Designing a minibinder for a bacterial isochorismatase family protein

The target is a bacterial isochorismatase family protein.

Target sequence: MSNRLLDREHSFLLIIDIQEKFLPVLDDIEHVIQNAGILIQAALQLDIPIVVSEQFPRGLGSTVETLRNLLPQHVKTFEKTSFSCLGDLRLTNYIKSLKRQQAIIAGIETHICVNQTTHHLLECGFEPHIIADAVTSRTQQNHDAGLRKMESSRAIISSTEIALFELLRGSSHPMFKDIQKLVK

Starting binder: GEEELRELVEEEGEDVIRATLSSMEFKMNMLGDKAHLEIDVKEFVKNPGNRLYLLRFAVDRYAEILQARGYSDEEISFILDVFYDFFEAWVASQ

Here is the predicted structure of the unmutated complex.
């Protein structure tokens, strides 16, 4: 990529570990679910691949119902035991098979699974875009530290609205009105 | 077989949990306050968030150990299911 704007032909959406058992534990999780839902709906309308991860769902629960209801059956959900998505071979191979260098990242927690996945993606030559209003941690301090660490490592810190406008490029895009409604 | 894998968890499950607790002691900023796990494991596990994080970190640790020992993905999945049951019983016993 010669610039760092998201391109619908080179991007995929990665939803990391937004699981039911975190609902009573994470203060900002409802905001994250809302923004991840916006990103899912935009990705579906723009034909951007979506990849979902769950850490040990037997113990941590499935992807939250709100997001599950937005995901069509063909979207693959991968179970892992590792923090990093790239710590799981099947998930790593699937991500690489997409042939898409730009990772749009939402999920939990900013400083654990998101942070470690981002660093592994960078090592593999991907361009991670961390959607700051679609990631969270149990504490604000860890959320902020995670974002700063990923930015220091040259990941791109973005937002839901930044990502959508980059993918649309302009108001004349046929999907602009439909996507704009998601953020209003 | 399955009986052998259940025995494995009975033999080492608590060691996995306690090693995980020790590691969490150095990550006290995740808990918001400085907690010394050696002082009060019973109080630590009463908090649902602490239990969730202990399980989450223990599963990551145990899976890595089992992978390094050469267990198959299917065996690891079974062992971790047994470990989850062990973990819940261990928490209840505190």
């Amino acid at each position: 990529m010669s610039n760092r704007l998201l391109d619908r032909e080179h991007s995929f959406l990665l939803i990391i570990d937004i699981q039911e058992k975190f609902l009573p534990v994470l203060d900002d999780i409802e905001h994250v679910i809302q923004n991840a839902g916006i990103l899912i709906q935009a990705a579906l309308q723009l034909d951007i691949p979506i990849v979902v991860s769950e850490q040990f769902p037997r113990g941590l629960g499935s992807t939250v119902e709100t997001l599950r209801n937005l995901l069509p059956q063909h979207v693959k959900t991968f179970e892992k035991t590792s923090f990093s998505c790239l710590g799981d071979l099947r998930l790593t191979n699937y991500i690489k098979s997409l042939k898409r260098q730009q990772a749009i990242i939402a999920g939990i927690e900013t400083h654990i699974c998101v942070n470690q996945t981002t660093h592994h993606l960078l090592e593999c030559g991907f361009e991670p875009h961390i959607i700051a209003d679609a990631v969270t941690s149990r504490t604000q301090q860890n959320h902020d530290a995670g974002l700063r660490k990923m930015e220091s490592s040259r990941a791109i810190i973005s937002s839901t609205e930044i990502a959508l406008f980059e993918l649309l490029r302009g108001s004349s895009h046929p999907m602009f009105k439909d996507i704009q409604k998601l953020v209003k | 077989g399955e009986e052998e894998l259940r025995e494995l968890v009975e033999e080492e499950g608590e060691d996995v949990i306690r090693a995980t607790l020790s590691s969490m002691e150095f990550k006290m900023n995740m808990l918001g306050d400085k907690a010394h796990l050696e002082i009060d494991v019973k109080e630590f596990v009463k908090n649902p968030g602490n239990r969730l994080y202990l399980l989450r970190f223990a599963v990551d640790r145990y899976a890595e150990i089992l992978q390094a020992r050469g267990y198959s993905d299917e065996e690891i999945s079974f062992i971790l299911d047994v470990f989850y049951d062990f973990f819940e019983a261990w928490v209840a016993s505190q």

All structures and binding outcomes here come from prediction rather than measurement.

1. Problem: Binder Y84, in helix 5, rests against target F56, R58 and G59, while binder M30, in helix 2, has no stable contact. What do M30Y and Y84K do together? Solution: They are predicted to weaken binding greatly, and the starting binder remains the working design. No reliable binding arrangement emerges. Lysine may be repelled by target R58, but M30Y could also contribute.

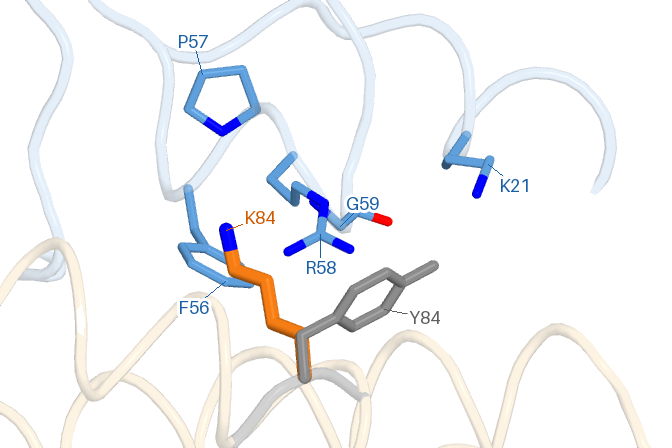
Y84K is overlaid on the earlier pose near target K21, F56, P57, R58 and G59, with the old side chain gray, the new one orange and target residues blue. Only one of the repeated predictions is pictured each time, with dashes for its possible hydrogen bonds; some don't hold up in repeat predictions, and the text doesn't count them.

2. Problem: In helix 4, binder L52 touches target K21, F22 and L60. Binder Y53 lies against target F22, E109 and R138 and hydrogen-bonds to E109. How do L52K and Y53L fare? Solution: The predicted loss is large, and both are discarded. The binder cannot be placed with confidence. A plausible cause is putting a positive charge beside target K21 and two hydrophobic residues, though the substitutions are not separated.

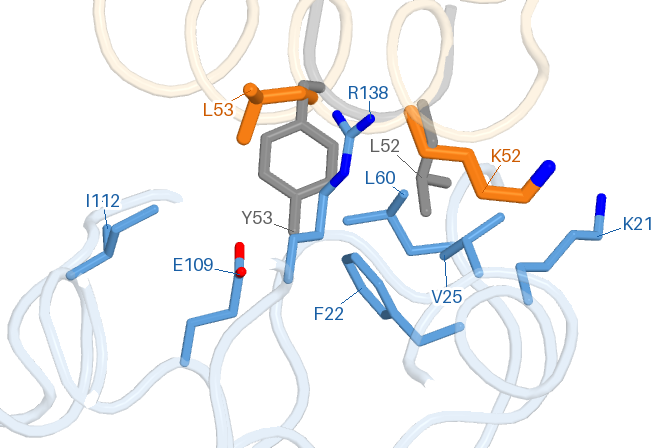
Y53L and L52K are shown with target K21, F22, V25, L60, E109, I112 and R138.

3. Problem: Binder V41, in helix 3, makes no lasting contact with the target. Does V41T matter? Solution: Predicted binding is essentially unchanged, and the working design keeps valine. Threonine is similar in size and also finds no consistent partner, which probably explains the result.

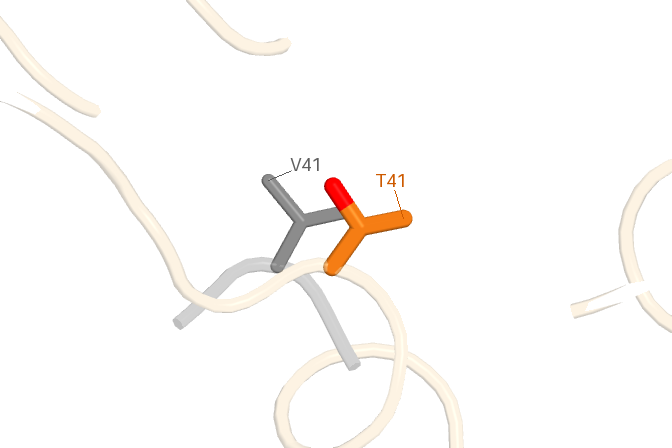
V41T is shown with no target residue near enough to draw.

4. Problem: Binder R56, in helix 4, contacts target F22, Q55, L60 and F83, with a hydrogen bond to Q55 and a salt bridge to E109. Binder Y84 covers target F56, R58 and G59. What follows from R56Q and Y84H? Solution: The pair is computed to be about neutral and is not adopted. Glutamine loses target F22 and the salt bridge but retains the other contacts, and histidine keeps all of tyrosine's partners. The salt bridge thus appears dispensable.

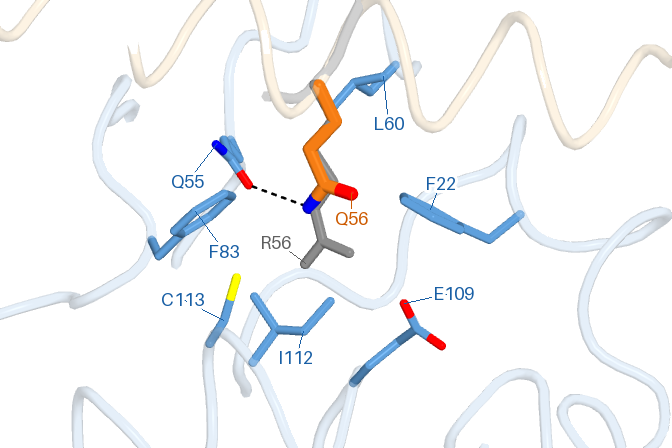
R56Q is shown among target F22, Q55, L60, F83, E109, I112 and C113.

5. Problem: Binder F57, in helix 4, sits against target F83 and I112. What is the effect of F57L? Solution: The variant is a poorer predicted binder, so phenylalanine stays. Leucine reaches target F83 but not I112, and binder A63 loses its contact with target T81. The larger aromatic ring seems better able to span this hydrophobic patch.

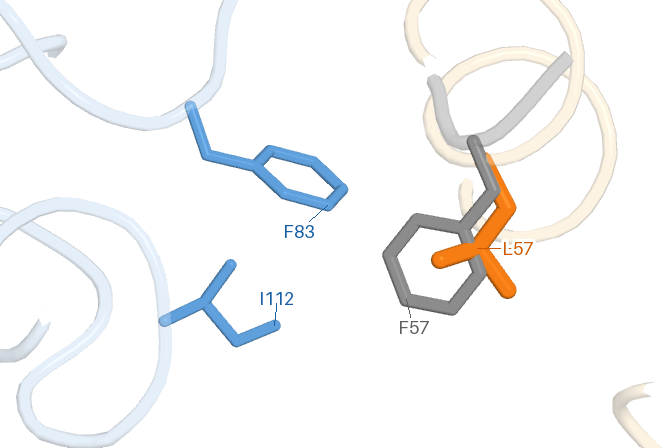
F57L is shown beside target F83 and I112.

6. Problem: Neither binder M28, in helix 2, nor binder L37, in a loop, touches the target consistently. What happens with M28R and L37E? Solution: The predicted effect is positive, and both enter the working design. Neither new side chain makes a stable target contact. However, binder N29 gains a hydrogen bond to target H111 and a backbone hydrogen bond to target R138, and binder R56 gains a salt bridge to target D17. The benefit may be indirect, perhaps through the seating of helix 2, and cannot be assigned to either substitution.

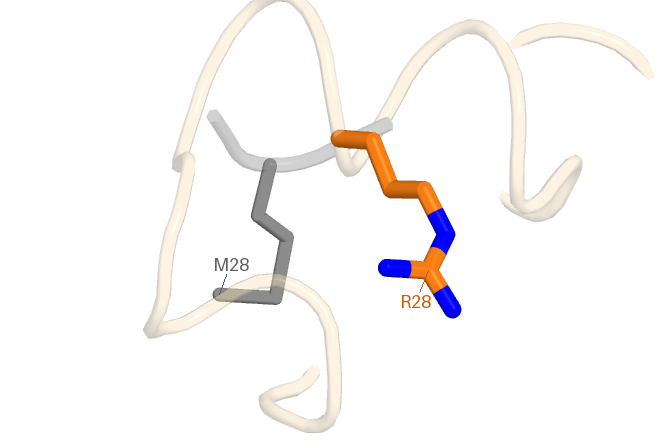
M28R is shown with no target residue within drawing range.

7. Problem: In helix 2, binder E25 grazes target F83 and Q116, and binder N29 hydrogen-bonds to target H111 and R138. How do E25I and N29I compare? Solution: They are computed to be unfavorable and are dropped. Binder I25 has no steady partner, and I29 only brushes target R138. Binder R56 also loses its bonds to target D17 and the I108 backbone. Losing the N29 hydrogen bonds is a likely cause, although E25I may share responsibility.

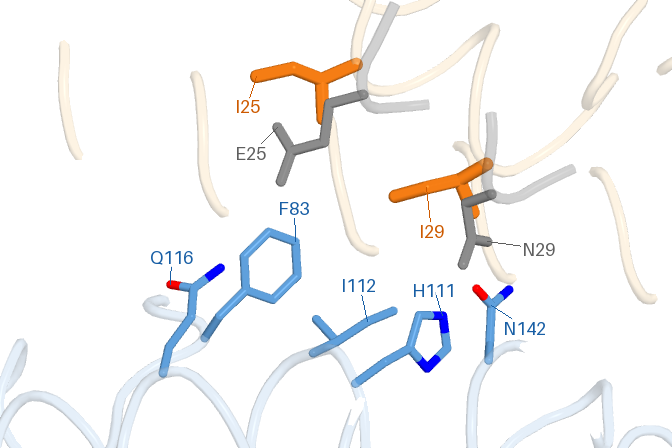
N29I and E25I are shown with target F83, H111, I112, Q116 and N142.

8. Problem: Binder M30 now lightly touches target R138, and binder Y84 still meets target F56, R58 and G59. What comes of M30L with Y84K? Solution: This is a far poorer predicted binder, and the working design stands. The modelled pose changes: binder K84 forms a salt bridge with target D178 and a hydrogen bond to the target P174 backbone, while binder L30 skims target Q73 and H74. Repulsion from target R58 would fit both Y84K trials, but each also alters binder M30.

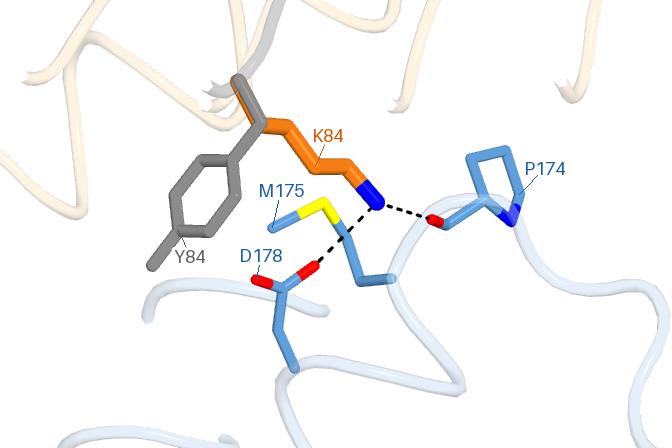
Y84K is shown near target P174, M175 and D178, with the old binder overlaid on the new pose.

9. Problem: Binder Y53 contacts target F22, V25, E109 and R138, hydrogen-bonding to E109, and binder Y84 lies on target F56, R58 and G59. What do Y53N and Y84S do? Solution: Predicted binding stays about level, and the working design keeps both tyrosines. Binder N53 only grazes target E109 and R138, and binder S84 retains just target F56. Binder N29 and R56 lose some polar contacts, while binder A63 regains target T81. The contacts do not explain why so much lost packing is tolerated, but neither ring appears essential.

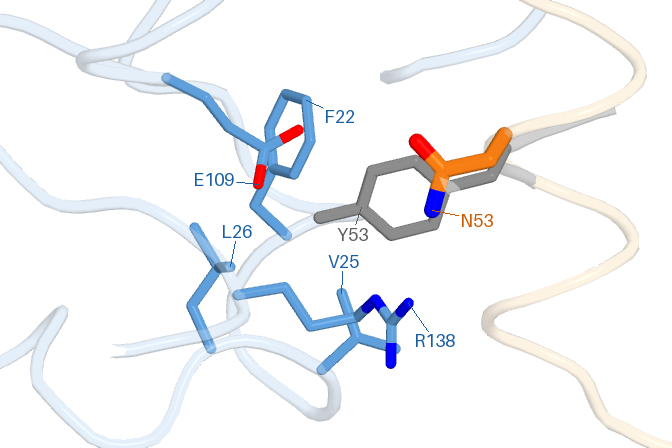
Y53N is shown with target F22, V25, L26, E109 and R138.

10. Problem: Binder D60, in helix 4, touches target F83 and hydrogen-bonds to its backbone, while binder V41 still lacks a stable contact. What results from V41T with D60S? Solution: The pair is predicted to strengthen binding and joins the working design. Serine stays against target F83 without the hydrogen bond. Binder A63 regains target T81, and binder R56 loses backbone-mediated bonds to target Q55 and I108. Since V41T alone is neutral in trial 3, D60S is the likelier contributor, perhaps because serine is easier to bury than a carboxylate.

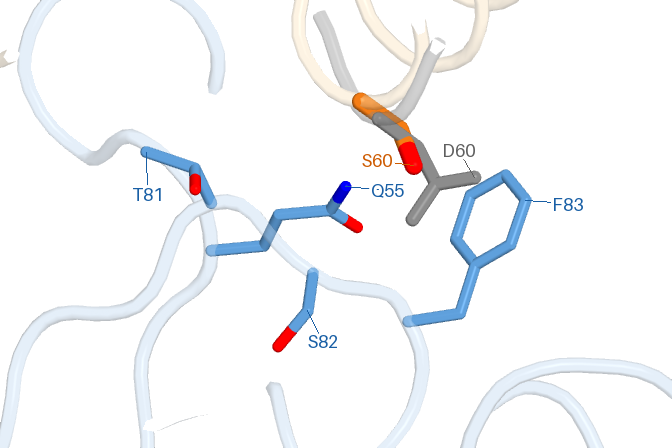
D60S is shown beside target Q55, T81, S82 and F83.

11. Problem: In helix 5, binder L80 leans on target F56 and T81, and binder D81 brushes target F56 and R58. How does the binder respond to L80E and D81A? Solution: The predicted effect is strongly negative, so neither is kept. Binder E80 hydrogen-bonds to target T81 but leaves F56. Binder A81 touches target R58, while binder D85 loses its salt bridge to that arginine. New contacts from binder L55 and S60 evidently do not compensate. Replacing hydrophobic cover on target F56 with a charge may be the main cost, though D81A is not ruled out.

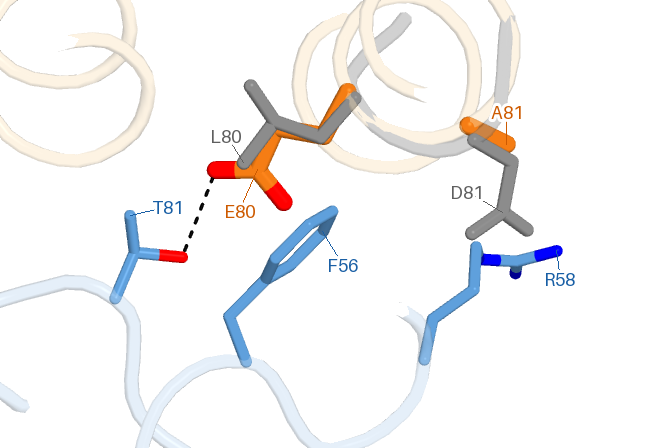
L80E and D81A are shown with target F56, R58 and T81.

12. Problem: Binder D81 has only glancing contact with target F56 and R58. What does D81W do by itself? Solution: There is no clear predicted gain or loss, and aspartate stays. Tryptophan lies against target R58 and makes a backbone hydrogen bond to it, and binder L55 picks up target F56. This position seems peripheral enough that extra contact counts for little.

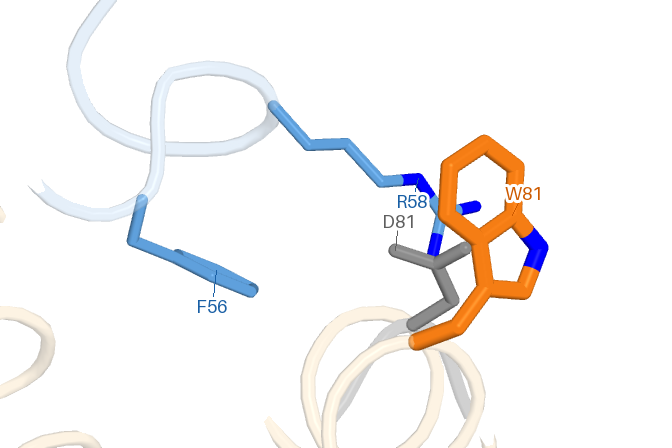
D81W is shown next to target F56 and R58.

13. Problem: Binder R56 sits among target F22, L60 and F83, with a hydrogen bond to target Q55 and a salt bridge to target E109. What is the effect of R56M? Solution: It brings a large predicted gain and is carried into the working design. Methionine nestles against target Q55, L60 and F83, and binder S60 gains a hydrogen bond to the target T81 backbone. Glutamine reaches the same partners in trial 4, alongside Y84H, with no predicted gain. The site therefore seems to prefer a nonpolar side chain, which avoids the cost of stripping water from a polar group.

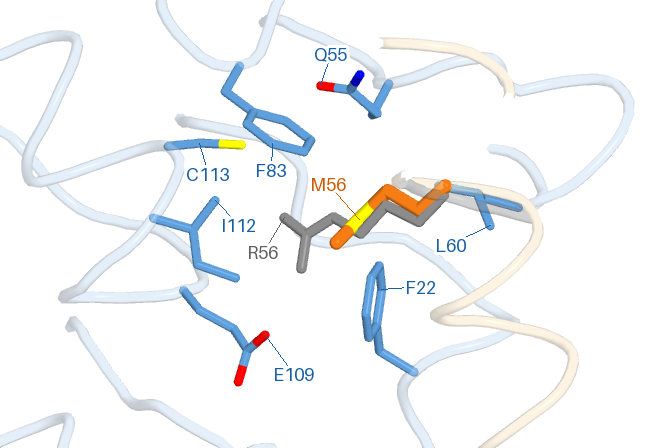
R56M is shown among target F22, Q55, L60, F83, E109, I112 and C113.

14. Problem: Binder A63, in helix 4, touches target T81. How does A63L fare? Solution: It is predicted to weaken binding, so alanine remains. Leucine contacts target T81 and S82, and binder L55 reaches target F56, but binder S60 loses its hydrogen bond to target T81. The added bulk may nudge the helix out of its close fit.

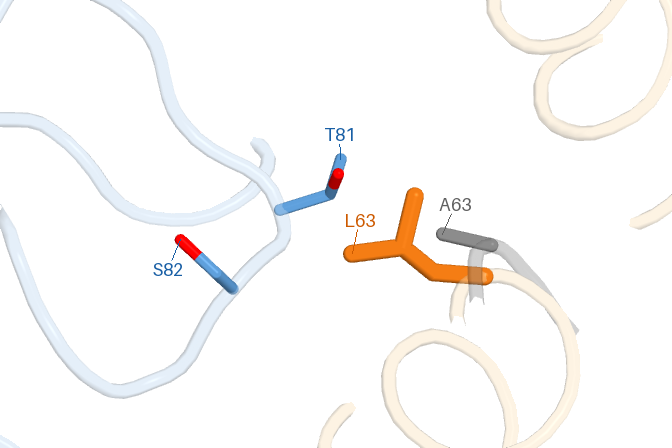
A63L is shown beside target T81 and S82.

15. Problem: Binder V59, in helix 4, fits against target F56 and T81. What happens with V59F? Solution: It is computed to be highly unfavorable and is set aside. Phenylalanine keeps target F56 but loses T81, and the hydrogen bond from binder S60 to target T81 disappears. The ring is probably too large for the space valine fills.

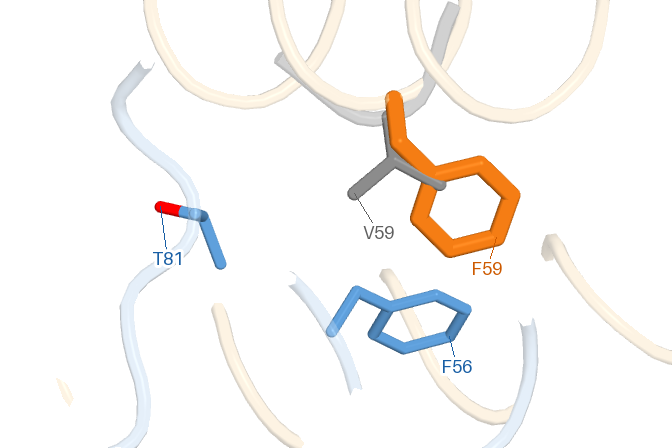
V59F is shown with target F56 and T81.

The best design overall comes from trial 13 and carries M28R, L37E, V41T, R56M and D60S. It is a far better predicted binder than the start, with a confidently modelled interface.

Final sequence: GEEELRELVEEEGEDVIRATLSSMEFKRNMLGDKAHEEIDTKEFVKNPGNRLYLLMFAVSRYAEILQARGYSDEEISFILDVFYDFFEAWVASQ

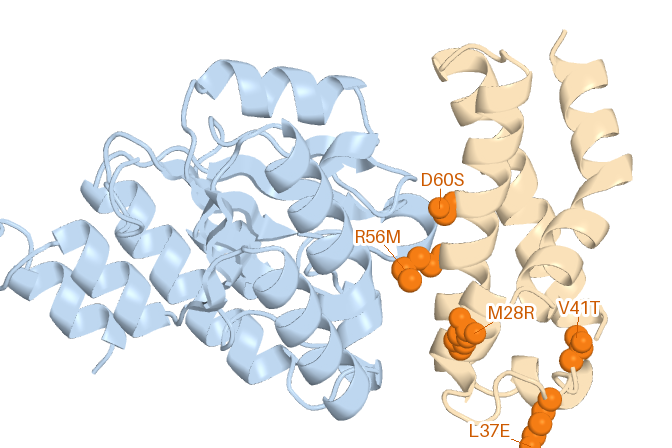
The final complex is shown with the target pale blue, the binder pale orange and the side chains that differ from the start as orange spheres.

The predictions favor a largely nonpolar face on binder helix 4. Binder L52 covers target F22 and L60, flexible M56 meets target Q55, L60 and F83, and aromatic F57 spans target F83 and I112. Near target T81, they favor compact, uncharged binder residues: V59, S60 and A63. On the flanks, hydrophobic binder L80 covers target F56, acidic binder D85 pairs with target R58, and polar binder N29 hydrogen-bonds to target H111 and R138. Binder Y53 and Y84 make broad contacts yet tolerate smaller polar replacements.

The predictions argue against added bulk at binder positions 59 and 63 and against trimming F57 to leucine. Less certainly, because these come only in pairs, they also disfavor lysine at binder position 52 or 84, glutamate at 80 and isoleucine at 29.